# Editing a nanobody against plastocyanin

The starting design was a 118-residue nanobody (VHH), modelled with all three CDRs against a surface made mostly of loops on plastocyanin from Dryopteris crassirhizoma. All structures and outcomes here were computed, with designs judged at the predicted interface, and none was measured.

Target sequence: AKVEVGDEVGNFKFYPDSITVSAGEAVEFTLVGETGHNIVFDIPAGAPGTVASELKAASMDENDLLSEDEPSFKAKVSTPGTYTFYCTPHKSANMKGTLTVK

Starting nanobody: QVQLVETGGGLVQAGGSLRLSCATSGFNIRFYMLGWYRQAPGKERELVASIFSGDYINYADSVKGRFTISRDNAKNTISLEMNSLKPDDTAVYYCNIRGGIRGRRDNWGQGTQVTVSS

Backbone model:
């Protein structure tokens, strides 16, 4: 699966912002435009430690951003469920998405 | 060849002001969270302020309301305006890239000394 992160006009959005994949299928996030973004998964309250670790591994560091030097990030989540993700500096502007793992 | 060079430090009396500047080269600062750090003798280096944009800025509690971080993308610089300085602000000040760049987080320059006398 492929997701564009941002756009050429500067909107703070993921394209698409709702994705469904099979367990362990890669999602490739690719930066578009002149604004840095990242991808960080929310860890649901009460998530098992293995799921929390999986979501952390599927996330960028909150201080890292995609850039012209490193414009892509691949995420994999194997545990079935519905998970949310966001861009750290644009979370307050609702730059969020949903990953459903079947 | 990422470089970050700090200038603007000096000796100032308590209550005074200084403006620090960080010149960057070798990368496009638009894509990175940048920060000012400081290290006082016998203490660990600490984040003082960070900036990604005019809408995404963070300050340490000890400097809120007194320090202002800013960036100038055209000049590839970030700045730290320091007001109401206290002796406890005495430290070597550094700028750096918060999340690192190209797998490295150790792009520290020489820093610039700020000394606040009572």
């Amino acid at each position: 699966a492929k997701v564009e992160v941002g756009d050429e006009v500067g909107n703070f959005k993921f394209y698409p912002d709702s994705i469904t994949v099979s367990a362990g299928e890669a999602v490739e996030f690719t930066l578009v435009g002149e604004t840095g973004h990242n991808i960080v998964f929310d860890i649901p309250a009460g998530a098992p430690g293995t799921v929390a670790s999986e979501l952390k591994a599927a996330s960028m560091d909150e201080n890292d951003l995609l850039s012209e030097d490193e414009p892509s990030f691949k995420a994999k989540v194997s545990t079935p469920g519905t998970y949310t993700f966001y861009c750290t500096p644009h979370k307050s502007a609702n730059m969020k998405g949903t990953l459903t793992v079947k | 060849q990422v470089q970050l060079v700090e200038t603007g430090g000096g000796l100032v009396q308590a209550g005074g002001s200084l403006r620090l500047s960080c010149a960057t080269s070798g990368f496009n600062i638009r894509f990175y969270m940048l920060g000012w750090y400081r290290q006082a003798p016998g203490k660990e280096r600490e984040l003082v302020a960070s900036i990604f944009s005019g809408d995404y800025i963070n300050y340490a509690d000890s400097v809120k309301g007194r320090f202002t971080i800013s960036r100038d993308n055209a000049k590839n610089t970030i700045s730290l305006e320091m007001n109401s300085l206290k002796p406890d602000d005495t430290a070597v000040y550094y700028c750096n890239i918060r999340g690192g760049i190209r797998g490295r987080r150790d792009n520290w320059g020489q820093g610039t000394q700020v000394t606040v006398s009572s």

Residues are numbered sequentially along each chain, without an antibody numbering scheme. In CDR1, Phe31 lay against the target's Leu31, Glu34, Thr35, Ser67 and Glu68, Tyr32 hydrogen-bonded to target Ser67 and Asp69, and Met33 touched target Asn63, Leu65 and Pro89. In CDR2, Phe52 covered target Thr35, Gly36, Leu65 and Pro89, with Tyr56 also on Pro89. In CDR3, Arg98 rested on target Asn63, while Arg102 and Arg105 formed salt bridges with target Asp69 and Asp61, respectively.

Each trial made one edit to the best design so far, called the parent.

## S53D

With S53D, the complex was predicted to form more readily. Ser53 in CDR2 had no consistent contact with the target, whereas aspartate just reached the target's His90. A carboxylate can accept a hydrogen bond from histidine, which may have helped, though the contact was light. The edit was carried forward.

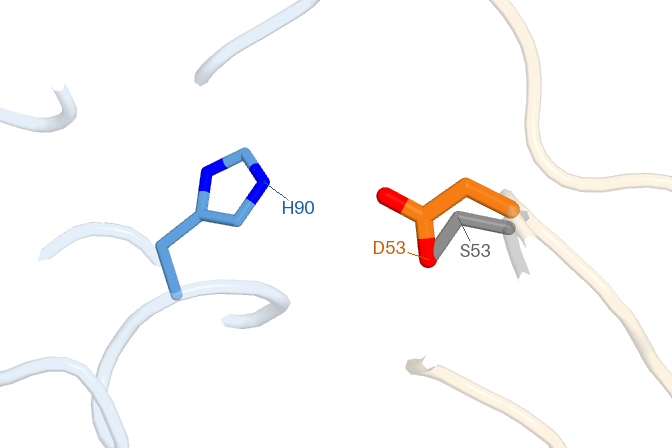
S53D beside target His90, with the old side chain in gray, the new one in orange and target residues in blue. The close-ups each come from a single predicted structure, whose polar contacts are dashed; the text follows the consensus of the predictions, so the two can differ.

## G99A

Judged against the parent, G99A had a far looser predicted hold. Gly99 in CDR3 had grazed the target's Asn63 and Asp64, and the variant could not be placed reliably. The added methyl may have lacked room, or the loop may have needed glycine's backbone freedom. Gly99 stayed.

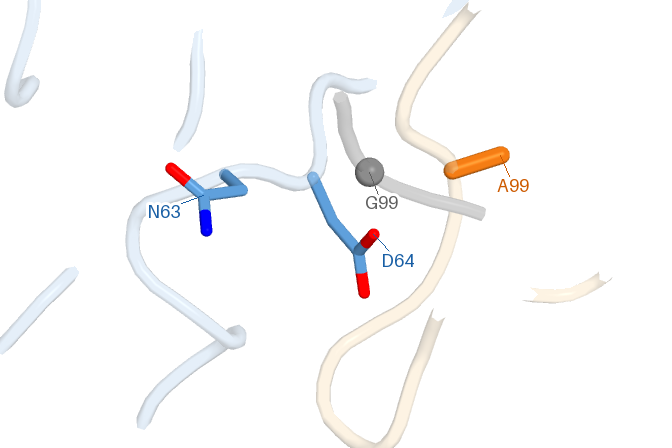
G99A laid onto the parent's pose, near target Asn63 and Asp64.

## Y32K

Taking on Y32K brought a large predicted loss of binding. Tyr32 in CDR1 had rested on the target's Ser67 and hydrogen-bonded to it, while lysine left the binding position uncertain. Despite the acidic target surface nearby, a flexible, charged chain apparently could not replace the phenol ring. The edit was dropped.

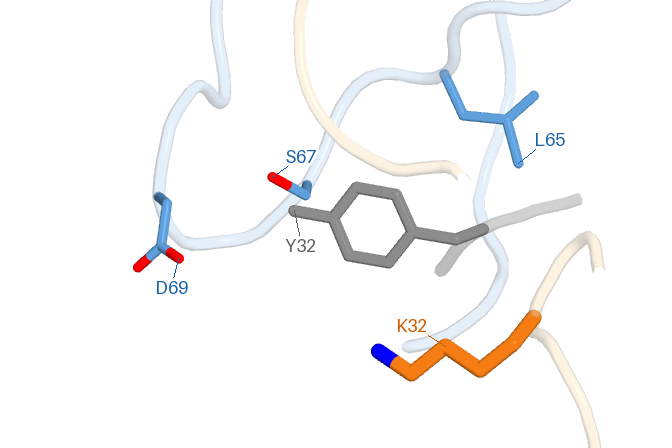
Y32K with target Leu65, Ser67 and Asp69.

## Y32R

The computed outcome of Y32R was strongly negative for binding. Arginine offers a flat end group and hydrogen-bond donors, yet it too gave no dependable model in place of tyrosine's contact with target Ser67. Positive charge seemed a poor substitute here, and Tyr32 was kept.

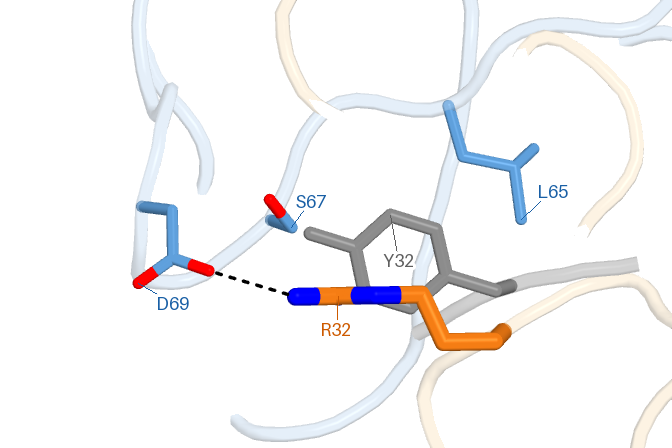
Y32R with target Leu65, Ser67 and Asp69.

## M33N

After M33N, the complex was expected to form far less readily. Met33 in CDR1 had lain against the target's Asn63, Leu65 and Pro89, and no clear arrangement emerged with asparagine. A short, polar amide probably suited the nonpolar leucine and proline poorly. The parent was unchanged.

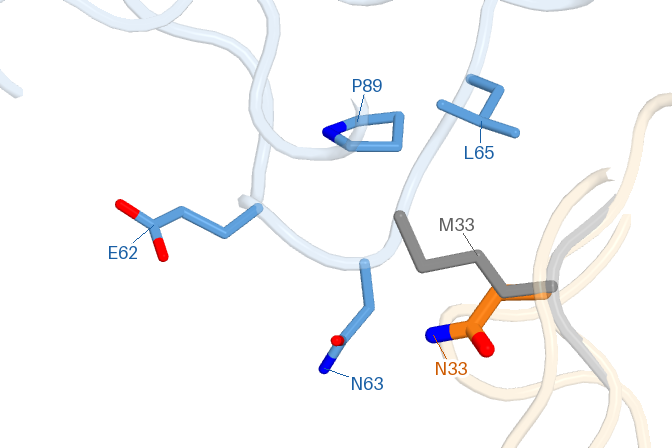
M33N laid onto the parent's pose, near target Glu62, Asn63, Leu65 and Pro89.

## F52Y

F52Y gave a firmer modelled hold than the parent's. Phe52 in CDR2 had covered the target's Gly36, Leu65 and Pro89. Tyrosine kept those contacts, reached Thr35 and His90, and hydrogen-bonded to the backbone of Gly36. The hydroxyl likely added a polar anchor without sacrificing the ring's fit. Elsewhere, binder Asn28 came against target Glu68, and binder Tyr56 against target Thr88. This variant became the parent.

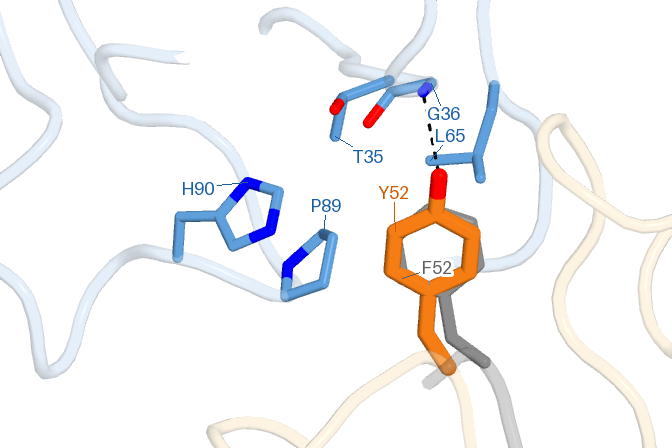
F52Y with target Thr35, Gly36, Leu65, Pro89 and His90.

## F31L

The predicted result of F31L was a large loss of binding. Phe31 in CDR1 had spanned the target's Leu31, Glu34, Thr35, Gly36, Ser67 and Glu68, and the leucine variant had no trustworthy placement. Leucine is also hydrophobic, but probably lacked the broad, flat face to bridge these loops. Phe31 remained.

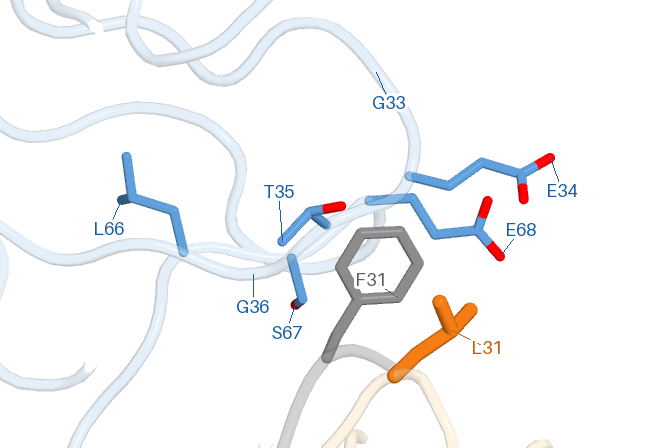
F31L with target Gly33 to Gly36 and Leu66 to Glu68.

## Y32W

Against the parent, Y32W was computed to be strongly unfavorable for binding. Tyr32 by then only brushed the target's Leu65, Ser67 and Asp69, yet tryptophan left the complex poorly defined. Those light contacts do not explain so large an effect. Together with lysine and arginine, this suggested a need for tyrosine's particular size and shape. The edit was discarded.

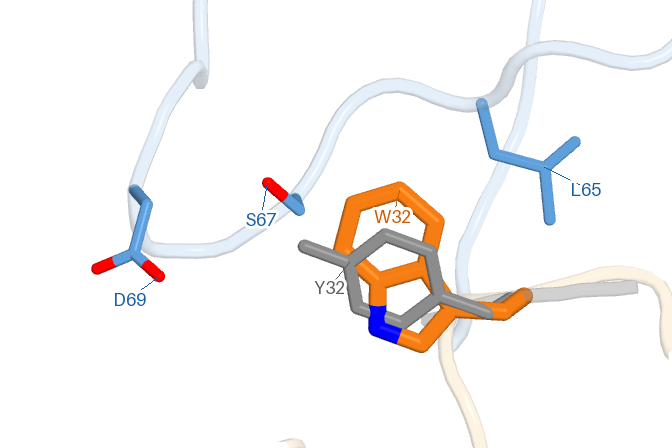
Y32W laid onto the parent's pose, near target Leu65, Ser67 and Asp69.

## R102S

With R102S, the complex was predicted to form much less readily. In the parent, Arg102 in CDR3 lay against the target's Glu70, and with serine no reliable binding mode was found. Losing both reach and positive charge beside the target's acidic Glu68 to Glu70 stretch was a plausible cause. Arg102 was retained.

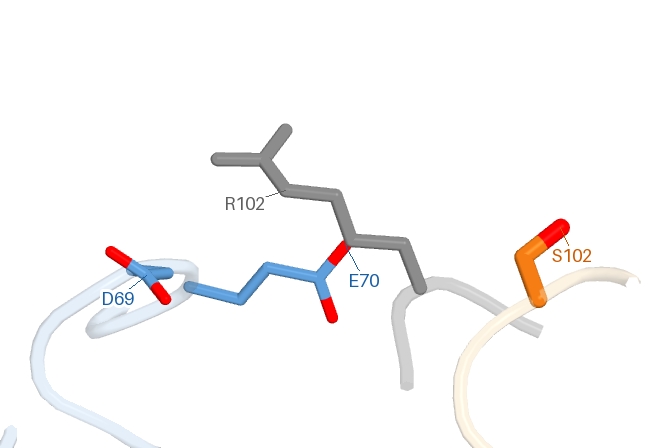
R102S laid onto the parent's pose, near target Asp69 and Glu70.

## R30Q

R30Q left the nanobody with a much looser predicted hold. Arg30 in CDR1 had only skimmed the target's Glu34 and Gly36, but the glutamine variant could not be positioned with confidence. Attraction to this acidic surface may have mattered more than the light contact implied. The edit was not kept.

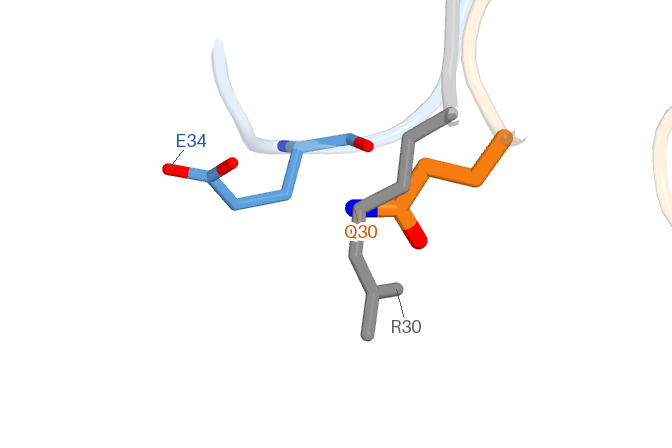
R30Q laid onto the parent's pose, near target Glu34.

## D55W

Taking on D55W brought a large predicted improvement in binding. Asp55 in CDR2 had made no lasting contact, while tryptophan lay across the target's Phe12, His90, Ser92 and Ala93. The broad indole probably gained by burying a partly hydrophobic patch at the edge of the interface. Removing a negative charge near an acidic target may also have helped. The edit was carried forward.

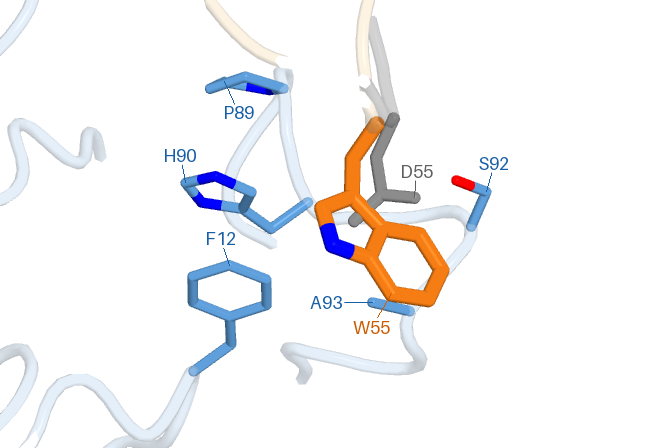
D55W with target Phe12, Pro89, His90, Ser92 and Ala93.

## Y52W

The computed effect of Y52W on binding was sharply negative. Tyr52 had fitted among the target's Thr35, Leu65, Pro89 and His90 while hydrogen-bonding to the Gly36 backbone, and tryptophan yielded no convincing placement. Since both phenylalanine and tyrosine had been accommodated, the double ring was probably too bulky. Tyr52 stayed.

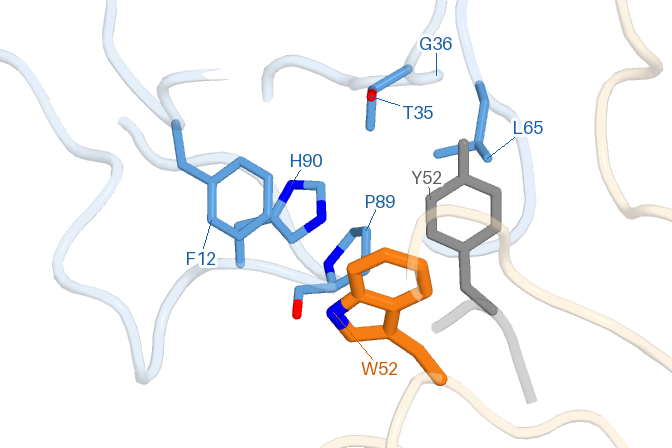
Y52W with target Phe12, Thr35, Gly36, Leu65, Pro89 and His90.

## F31H

After F31H, the complex was expected to form far less readily. Phe31 had touched the target's Leu31, Glu34, Thr35, Ser67 and Glu68, but histidine kept only Glu68. Binder Asn28 also lost its hydrogen bond and contact with target Glu68, and binder Arg30 no longer rested on target Glu34. With leucine's result, this suggested that CDR1 needed a large ring that was also nonpolar. The edit was dropped.

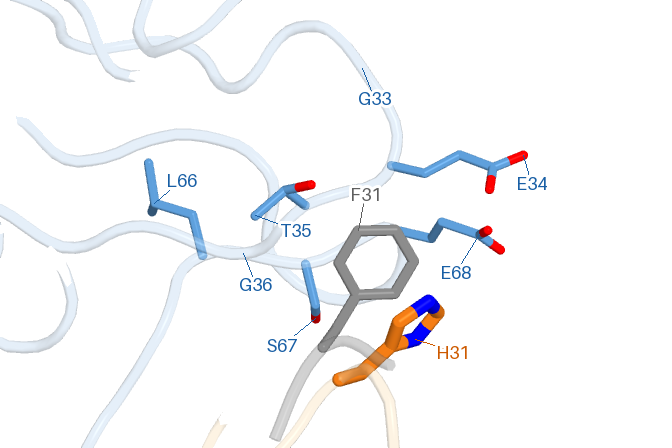
F31H with target Gly33 to Gly36 and Leu66 to Glu68.

## M33L

Judged against the parent, M33L had a predicted hold neither firmer nor looser. Met33 had contacted the target's Asn63, Leu65, Thr88 and Pro89, and leucine kept only Asn63 and Leu65. Given asparagine's result, hydrophobic character seemed to count for more than methionine's full reach. With no clear gain, Met33 remained.

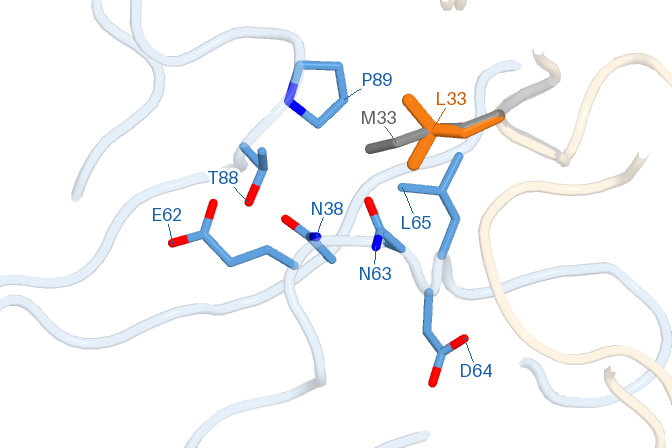
M33L with target Asn38, Glu62 to Leu65, Thr88 and Pro89.

## Y52R

The modelled result of Y52R was a large loss of binding. Replacing the tyrosine that lay on target Thr35, Leu65, Pro89 and His90 and bonded to the Gly36 backbone left the complex unresolved. Arginine can donate hydrogen bonds, but its flexible, charged chain probably fitted this largely nonpolar spot poorly. The parent was unchanged.

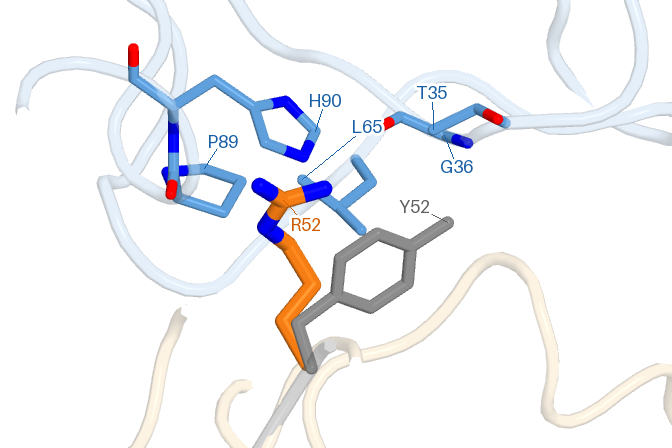
Y52R laid onto the parent's pose, near target Thr35, Gly36, Leu65, Pro89 and His90.

## R98T

Against the parent, R98T was computed to be strongly negative for binding. Arg98 in CDR3 had rested on the target's Asn63 and hydrogen-bonded to it. Threonine still touched that residue but bonded to its backbone instead. Binder Arg102 gained a salt bridge with target Glu70, while binder Asn28, Met33 and Tyr52 lost contact with target Glu68, Thr88 and Thr35, respectively. The shorter, neutral side chain may have let the whole nanobody shift. Arg98 was kept.

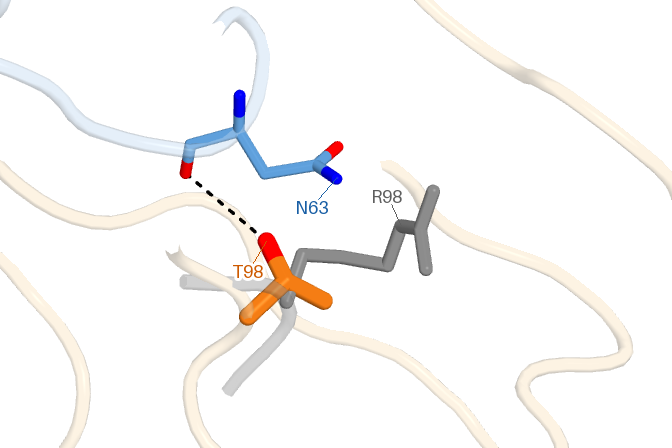
R98T with target Asn63.

## The final design

The best design carried F52Y/S53D/D55W, all in CDR2. It was predicted to bind far better than the start, with a confidently modelled interface.

Final nanobody: QVQLVETGGGLVQAGGSLRLSCATSGFNIRFYMLGWYRQAPGKERELVASIYDGWYINYADSVKGRFTISRDNAKNTISLEMNSLKPDDTAVYYCNIRGGIRGRRDNWGQGTQVTVSS

In this model, Asp53 hydrogen-bonded to target His90, which Tyr52 and Trp55 also touched. Binder Arg30, Arg102 and Arg105 formed salt bridges with target Glu34, Asp69 and Asp64, respectively. Binder Asn28 hydrogen-bonded to target Glu68, and the backbone of binder Gly100 to target Asp64.

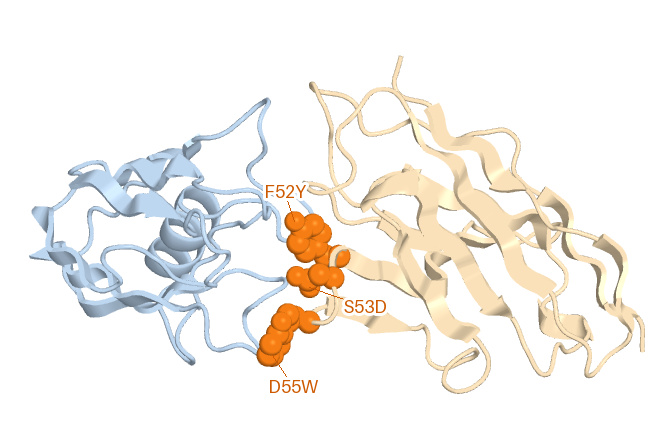
The final complex, with the target in pale blue, the binder in pale orange and side chains that differ from the start as orange spheres.

## What the target wants from a binder

The predictions favored hydrophobic cover over the target's Leu65 and Pro89, extended toward Phe12 and His90. On the binder, that meant methionine or leucine at 33, tyrosine at 52 to reach the target's Gly36 backbone, and tryptophan at 55, with aspartate at 53 as a partner for target His90. CDR1 fared best with Phe31 across the target's loops and Tyr32 against target Ser67.

Around this core, the predictions favored binder arginines at 30 and 102 facing acidic target residues, arginine at 98 on target Asn63, and glycine at 99. They argued against swapping those arginines for shorter, neutral residues, replacing the rings at 31 or 32, putting a small polar residue at 33, or placing tryptophan or arginine at 52. Extra bulk paid off at the previously unengaged position 55, but not at 32, 52 or 99, which already met the target.